A binder for this site has to satisfy two kinds of chemistry at once. Much of the target's surface here is helical and oily, made of leucines, valines, aromatic rings and small residues that leave the backbone within reach. Next to that lies a patch of charged side chains, which are costly to take out of water unless they find suitable partners.

The target is a TetR/AcrR family transcriptional regulator from Saccharopolyspora, and the binder is a 75-residue helical minibinder. All structures and outcomes here are computed, so each change in binding is a prediction rather than a measurement.

Target sequence: MSRSGAEATTMRAIAAEAGVTTGSVTHYFEDKADVMTAVLEHNNRYSLQRITEASEGLRGLAAVRACALALMPTEAGVMSMWRVWLAFWTSGYPDPSGAWELQGGYHSWRDGMRAHLAEAVRDGEIPSGLNLRYEADRIGALVAGVGLVFGPAHLNRAGSTRTLRMLDDHLAGIAEGVHRG

Starting binder: MSEAEIIRETFRKGLIALSEGNKPEALRQFFELLKILERAMARARREGASEEVIESLDILYAITESLVAVTRASS

Backbone model:
Amino acid sequence: MSRSGAEATTMRAIAAEAGVTTGSVTHYFEDKADVMTAVLEHNNRYSLQRITEASEGLRGLAAVRACALALMPTEAGVMSMWRVWLAFWTSGYPDPSGAWELQGGYHSWRDGMRAHLAEAVRDGEIPSGLNLRYEADRIGALVAGVGLVFGPAHLNRAGSTRTLRMLDDHLAGIAEGVHRG
Amino acid sequence: MSEAEIIRETFRKGLIALSEGNKPEALRQFFELLKILERAMARARREGASEEVIESLDILYAITESLVAVTRASS
Repeated sequence: MSRSGAEATTMRAIAAEAGVTTGSVTHYFEDKADVMTAVLEHNNRYSLQRITEASEGLRGLAAVRACALALMPTEAGVMSMWRVWLAFWTSGYPDPSGAWELQGGYHSWRDGMRAHLAEAVRDGEIPSGLNLRYEADRIGALVAGVGLVFGPAHLNRAGSTRTLRMLDDHLAGIAEGVHRG
Repeated sequence: MSEAEIIRETFRKGLIALSEGNKPEALRQFFELLKILERAMARARREGASEEVIESLDILYAITESLVAVTRASS
């Protein structure tokens, strides 16, 4: 099942969702694997820009919350990011390392999150002795679960409220030394 | 099929089911994926896989747990 019209239409849809013109995509790339990689890398850079801007000037739990909120599917641009990631995962594109490469941008996000959690420990906002990599991974997993469930679907106002509550409940649990999973 | 291919296909099936609104099927796939990932992590540790490989499996496990929790809460 491979080629031509249906796959070309899918690639154009993915490129359009990522804000890349279809003409430039097809002109510069020799096969669909190159196009999918370029689209994914663009999407990851956009998400990183949002995270950086959202946490600018913040530290500790405030920065943690801002980084997580930057990826919540509460507005069209963020919903588009999650649709691109979902399309990538459902297209049959990647080798097994592609599953982990969705996580390549994730590692950068996690390292920043760990730094902000360390600030939160120093500022007395959360207990010392927590495994900060594990806590960052749990927050990242919550964000990904919310993004993949609600991003491709039209998230209504009630859904937005529920996702924000889930995030805030999770952060409160960390601050109280109670893990919610 | 390789273990990695099985992991990928199980994840894909769960995500496709979600996009179709079929939450029971999505949950079935995600629960199966959790079991597959537990076995993969145990094997990877026993065989001395790199920390990067083990870490990637741990992250996917956490994401899959989150998908279960959020899918259940979305009803």

The binder uses its first and third helices. On helix 1, F11, R12, L15 and I16 gather around the target's L86, W89 and T90, while L18 meets V149. Helix 3 runs from the target's R110 and R133, past Y106, and along the stretch from A141 to F150. Each mutant is made from the current lead and compared with it, beginning with this starting design.

E55→L ranks far lower. In the lead, E55 on binder helix 3 forms salt bridges with the target's R110 and R133 and also lies against R133. Leucine keeps some bulk but has no charge to offer either arginine, and the mutant cannot be placed on the target with confidence. The lost charge pairing is the likely cause.

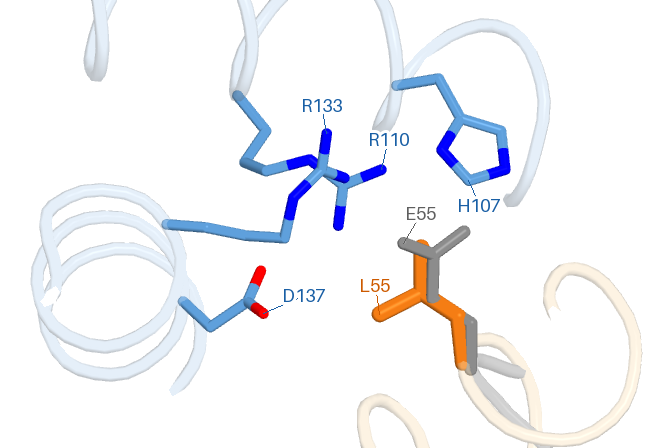
E55→L near the target's H107, R110, R133 and D137, with the old side chain in gray, the new one in orange and target residues in blue. Dashes in these pictures mark polar contacts in a single prediction; only those that persist from model to model count as bonds in the text.

I59→T brings a large predicted loss. The binder's I59, one turn further along helix 3, rests against the ring of the target's Y106. Threonine is branched like isoleucine but shorter and more polar, so it probably covers that ring poorly. No reliable bound structure emerges.

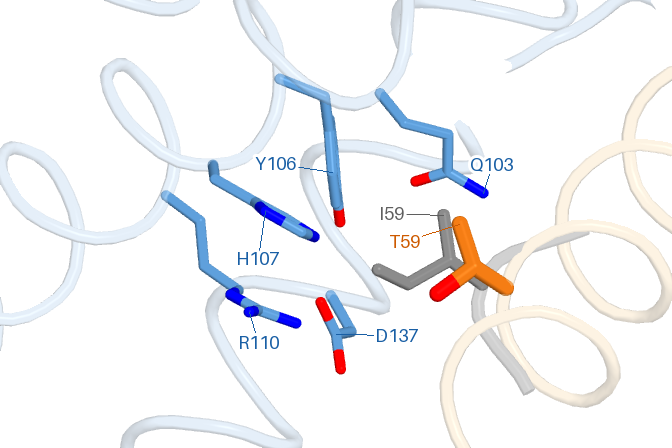
I59→T with the target's Q103, Y106, H107, R110 and D137.

F11→W ranks about level with the lead. Phenylalanine at this helix 1 position leans on the target's W89, and tryptophan does the same, while the binder's L15 picks up a contact with T90. There seems to be room for the larger ring but no reward for it, and F11 stays.

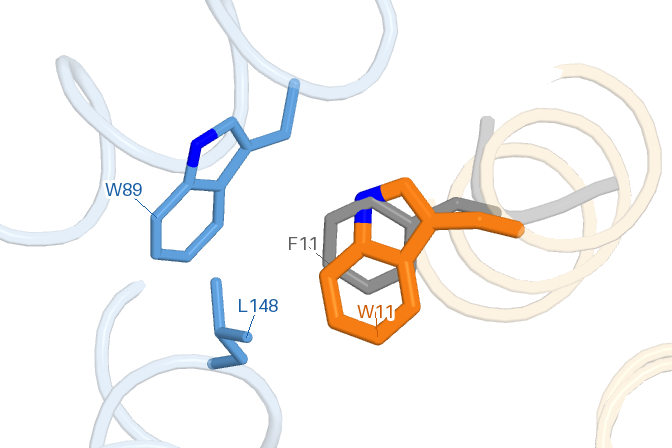
F11→W beside the target's W89 and L148.

With E55→R, the design ranks much worse. A negative side chain that paired with the target's R110 and R133 becomes a positive one, which would be expected to repel both. The prediction no longer settles on a binding mode.

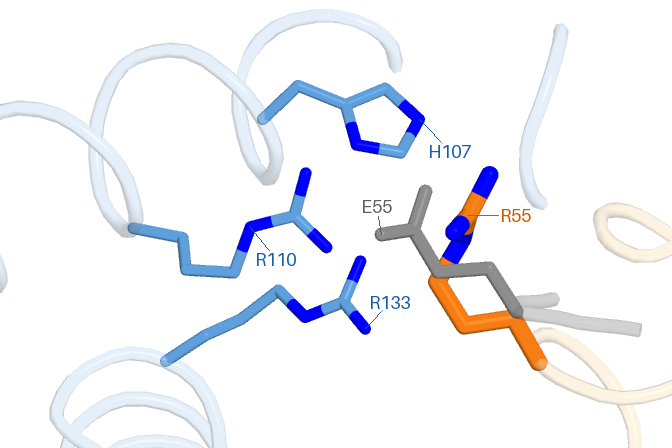
E55→R with the target's H107, R110 and R133.

S66→I is a large predicted loss. The binder's S66, in the middle of helix 3, sits against the target's A141 and hydrogen bonds to its backbone. Isoleucine cannot make that bond, and it needs more room where the two helices come close. Either could be responsible, and the mutant's placement is too uncertain to tell them apart.

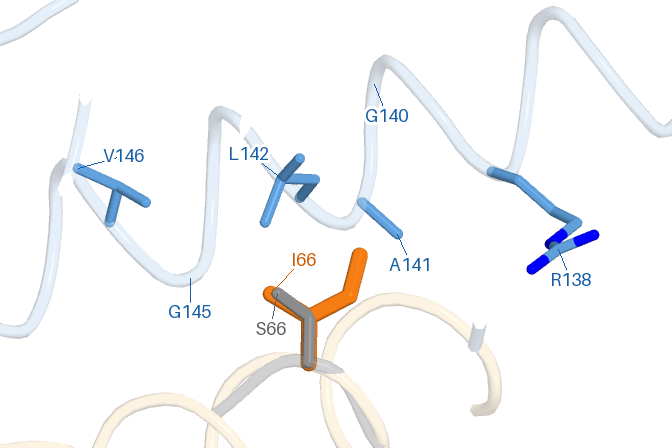
S66→I laid onto the earlier design's pose, with the target's R138, G140, A141, L142, G145 and V146.

I59→A ranks far below the lead. Cutting the side chain back to a methyl group removes most of what touched the target's Y106, and the complex again becomes uncertain. Since alanine is nonpolar, threonine's hydroxyl is unlikely to be the whole story at this position. The shared problem appears to be a lack of reach.

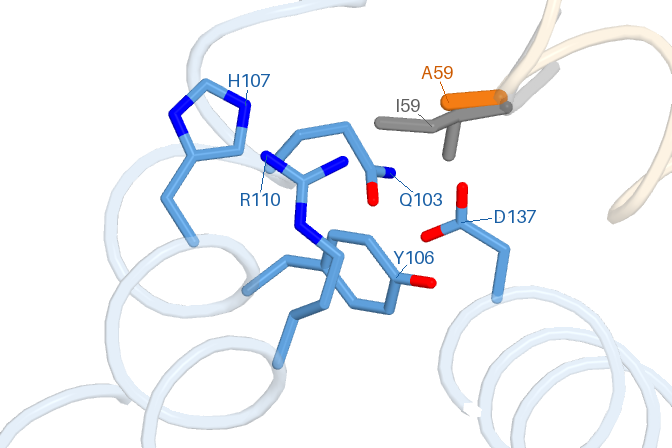
I59→A laid onto the earlier design's pose, with the target's Q103, Y106, H107, R110 and D137.

F11→W + I59→T also ranks much lower, with no dependable arrangement on the target. These mutations alter the contacts with the target's W89 and Y106, respectively. The tryptophan alone was neutral and the threonine alone was very costly, so the loss most likely comes from position 59, and a bigger ring on helix 1 does not make up for it.

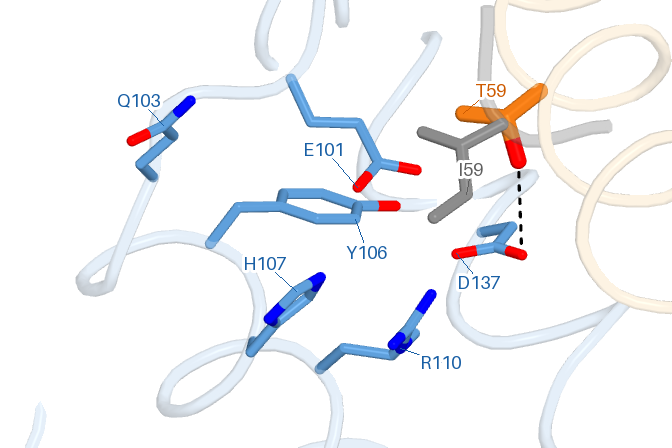
The I59→T mutation of this pair, with the target's E101, Q103, Y106, H107, R110 and D137.

For E55→F, the predicted loss is large. An aromatic ring can in principle stack against arginine, but here it does not appear to substitute for the salt bridges to the target's R110 and R133. As with leucine, the model finds no convincing way to seat the binder.

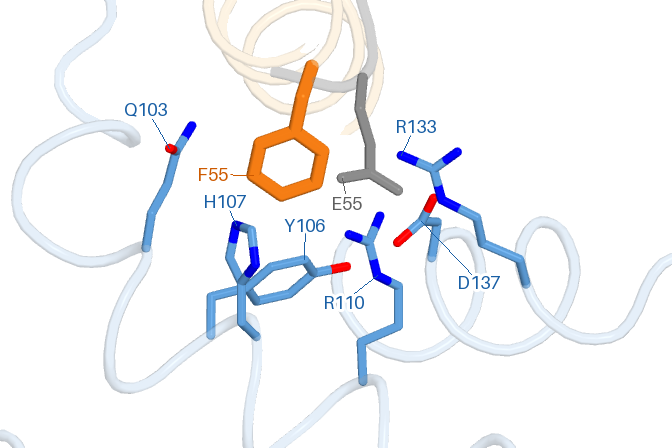
E55→F among the target's Q103, Y106, H107, R110, R133 and D137.

L15→Y + E55→M ranks far worse. In the lead, L15 on helix 1 nestles among the target's L86, W89 and L148, where a tyrosine would bring extra bulk and a hydroxyl. Methionine at 55 gives up the charge pairing with R110 and R133. The bound structure is unresolved, and because losing that acid could be enough by itself, this mutant says little about the tyrosine.

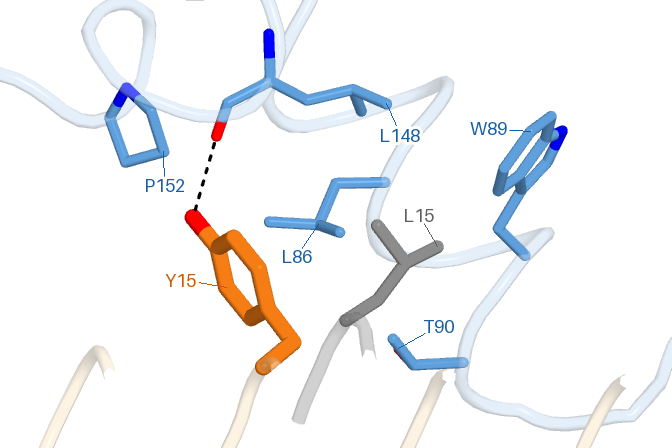
The L15→Y mutation of this pair, with the target's L86, W89, T90, L148 and P152.

E55→D gives a predicted gain and becomes the current lead. Aspartate keeps the salt bridges to the target's R110 and R133 with a side chain one carbon shorter. It gives up the glutamate's snug contact with R133 and sits near the like charge of the target's D137, so the contacts alone do not explain the improvement. One possibility is that a shorter, less flexible acid is easier to hold in place between the arginines.

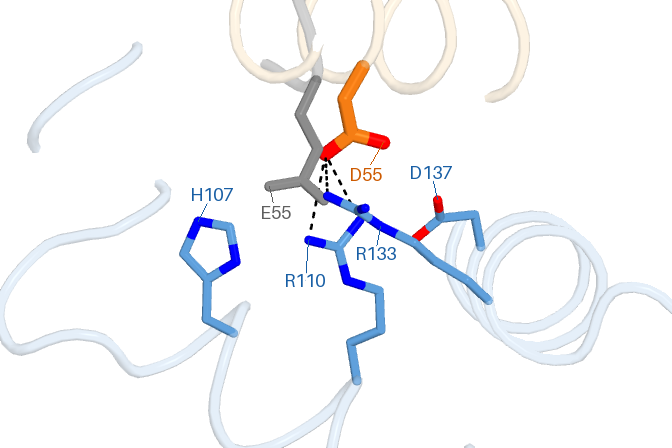
E55→D with the target's H107, R110, R133 and D137.

I59→R + I63→L ranks higher, and both mutations are carried forward. The binder's R59 keeps the contact with the target's Y106 and extends to D137, although it also brings positive charge near R110 and R133. One turn along, I63 touched the target's A141 and A144, whereas L63 touches only A144.

Arginine's long stem may supply the reach that threonine and alanine lacked, with its tip suited to the acidic D137. Neither mutation is tested alone, however, so the gain belongs to the pair.

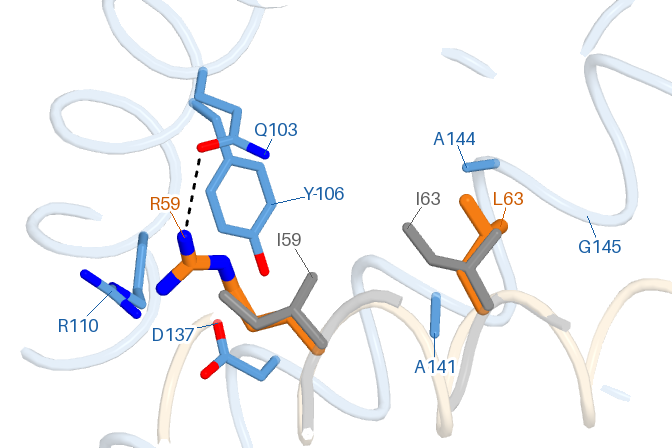
I59→R + I63→L with the target's Q103, Y106, R110, D137, A141, A144 and G145.

A62→L ranks better and joins the lead. Alanine at this helix 3 position only grazed the target's A141. Leucine reaches across to Y134, D137 and R138. Two of those are charged, but the carbon portions of their side chains, together with the tyrosine ring, offer a surface that a leucine can cover. The gain plausibly comes from filling space that alanine left open.

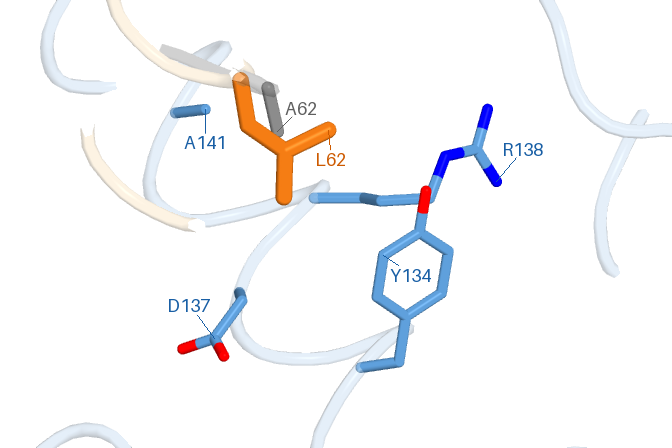
A62→L with the target's Y134, D137, R138 and A141.

R8→F + R12→H is a predicted loss. Both positions are on binder helix 1. In the current lead, R8 merely brushes the target's D95 and P96, and R12 hydrogen bonds to the backbone of T90. The new F8 finds no lasting partner, while H12 bonds to the backbone of W89 instead. An unused hydrophobic ring, the shifted hydrogen bond or the removal of two positive charges might each contribute. Both arginines are kept.

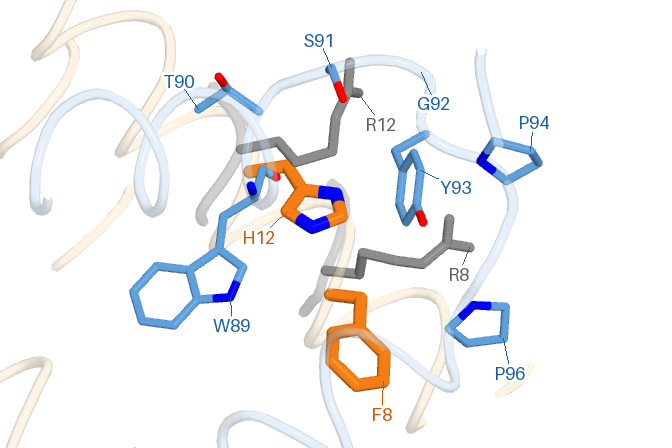
R8→F + R12→H with the target's W89, T90, S91, G92, Y93, P94 and P96.

D55→K + A73→M falls far lower in the ranking, and the model cannot position it reliably. Lysine puts a positive charge where the binder's aspartate paired with the target's R110 and R133, echoing the earlier arginine mutant. A73, near the end of helix 3, hydrogen bonds to the target's R162 through its backbone, which methionine could in principle also do. The charge reversal is the stronger suspect, though the methionine's own effect is unknown.

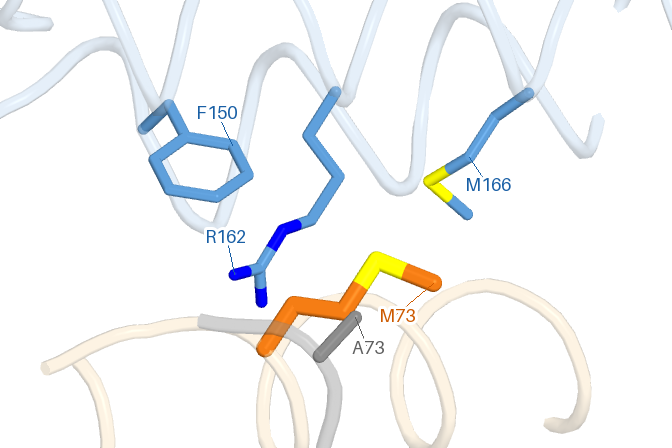
The A73→M mutation of this pair, laid onto the earlier design's pose, with the target's F150, R162 and M166.

L15→I + A73→K ranks worse. The binder's L15 touches the target's L86, W89 and T90, but isoleucine, which branches closer to the backbone, misses W89. The neighboring I16 also loses touch with T90. On helix 3, K73 keeps the backbone bond to the target's R162 and adds a contact with M166, while L63 gains one with L148. A looser fit of helix 1 may outweigh these additions, but the two mutations cannot be judged separately. Neither is kept.

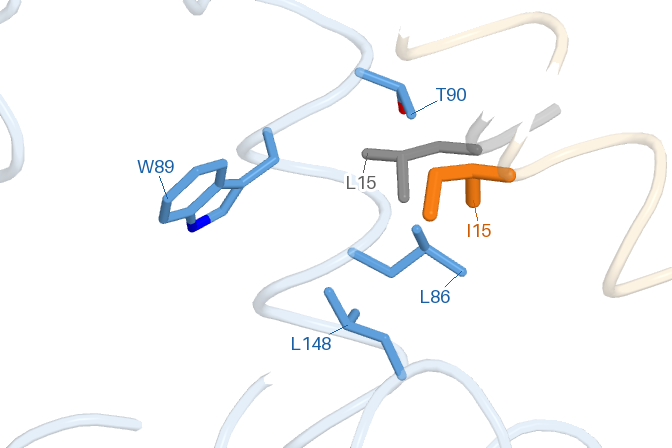
The L15→I mutation of this pair, with the target's L86, W89, T90 and L148.

L62→Y leaves predicted binding essentially unchanged. Tyrosine lies against the same target residues as leucine, namely Y134, D137 and R138. This suggests that the position benefits from a side chain large enough to reach them, without being particular about its shape. The lead retains L62.

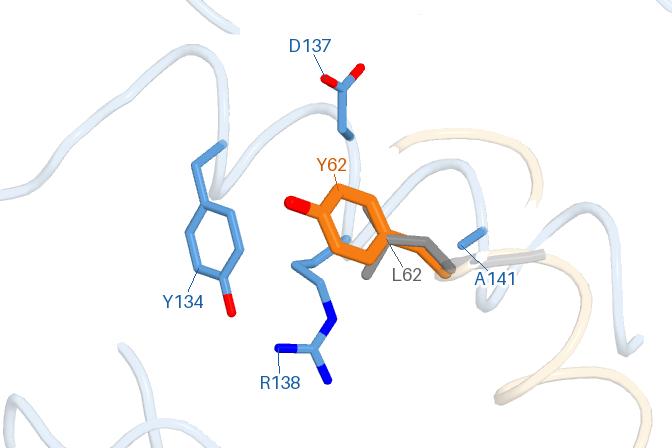
L62→Y with the target's Y134, D137, R138 and A141.

S75→D makes no real difference to the ranking. S75 is the binder's C-terminal residue, just beyond helix 3, and has only a glancing contact with the target's R162. An acid might seem a natural partner for that arginine, but D75 makes no consistent contact with the target, perhaps because the chain end is too mobile. The serine stays.

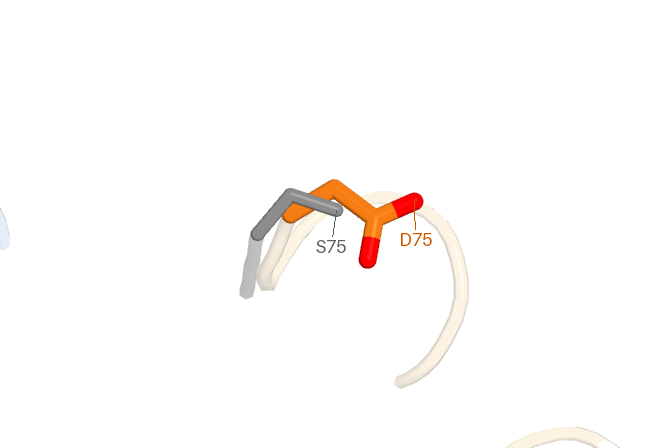
S75→D, with no target residue close enough to be drawn.

The best design overall carries E55→D + I59→R + A62→L + I63→L, all on helix 3. It ranks far higher than the starting binder, and its interface is predicted with confidence.

Final binder: MSEAEIIRETFRKGLIALSEGNKPEALRQFFELLKILERAMARARREGASEEVIDSLDRLYLLTESLVAVTRASS

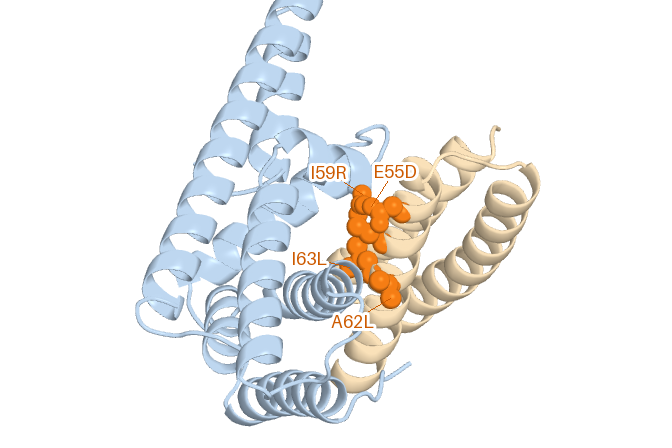
The whole final complex, with the target in pale blue, the binder in pale orange and the side chains that differ from the start as orange spheres.

The predictions favor, most clearly, an acid at binder position 55 to pair with the target's R110 and R133, with aspartate ahead of glutamate. Position 59 appears to need enough length to reach the target's Y106. Isoleucine serves, and arginine ranks higher when accompanied by L63. Position 62 does well with a sizeable side chain, leucine or tyrosine, over the target's Y134, D137 and R138. At 66, a small serine bonded to the backbone of A141 is preferred to isoleucine.

The rest of the modelled interface is largely hydrophobic. On helix 1, either phenylalanine or tryptophan at 11 suits the target's W89, L15 covers L86, W89 and T90, and R12 bonds to the backbone of T90. The binder's I16, L18, L67, V70 and S74 complete the contact with the target's T90 and its G145 to F150 stretch, though no mutant tests them.

The changes to avoid are a neutral or positive residue at 55, a short one at 59 and a bulky, branched one at 66. Replacing both R8 and R12, or L15 together with A73, is also disfavored, and an extra charge at the binder's C-terminus brings no predicted benefit.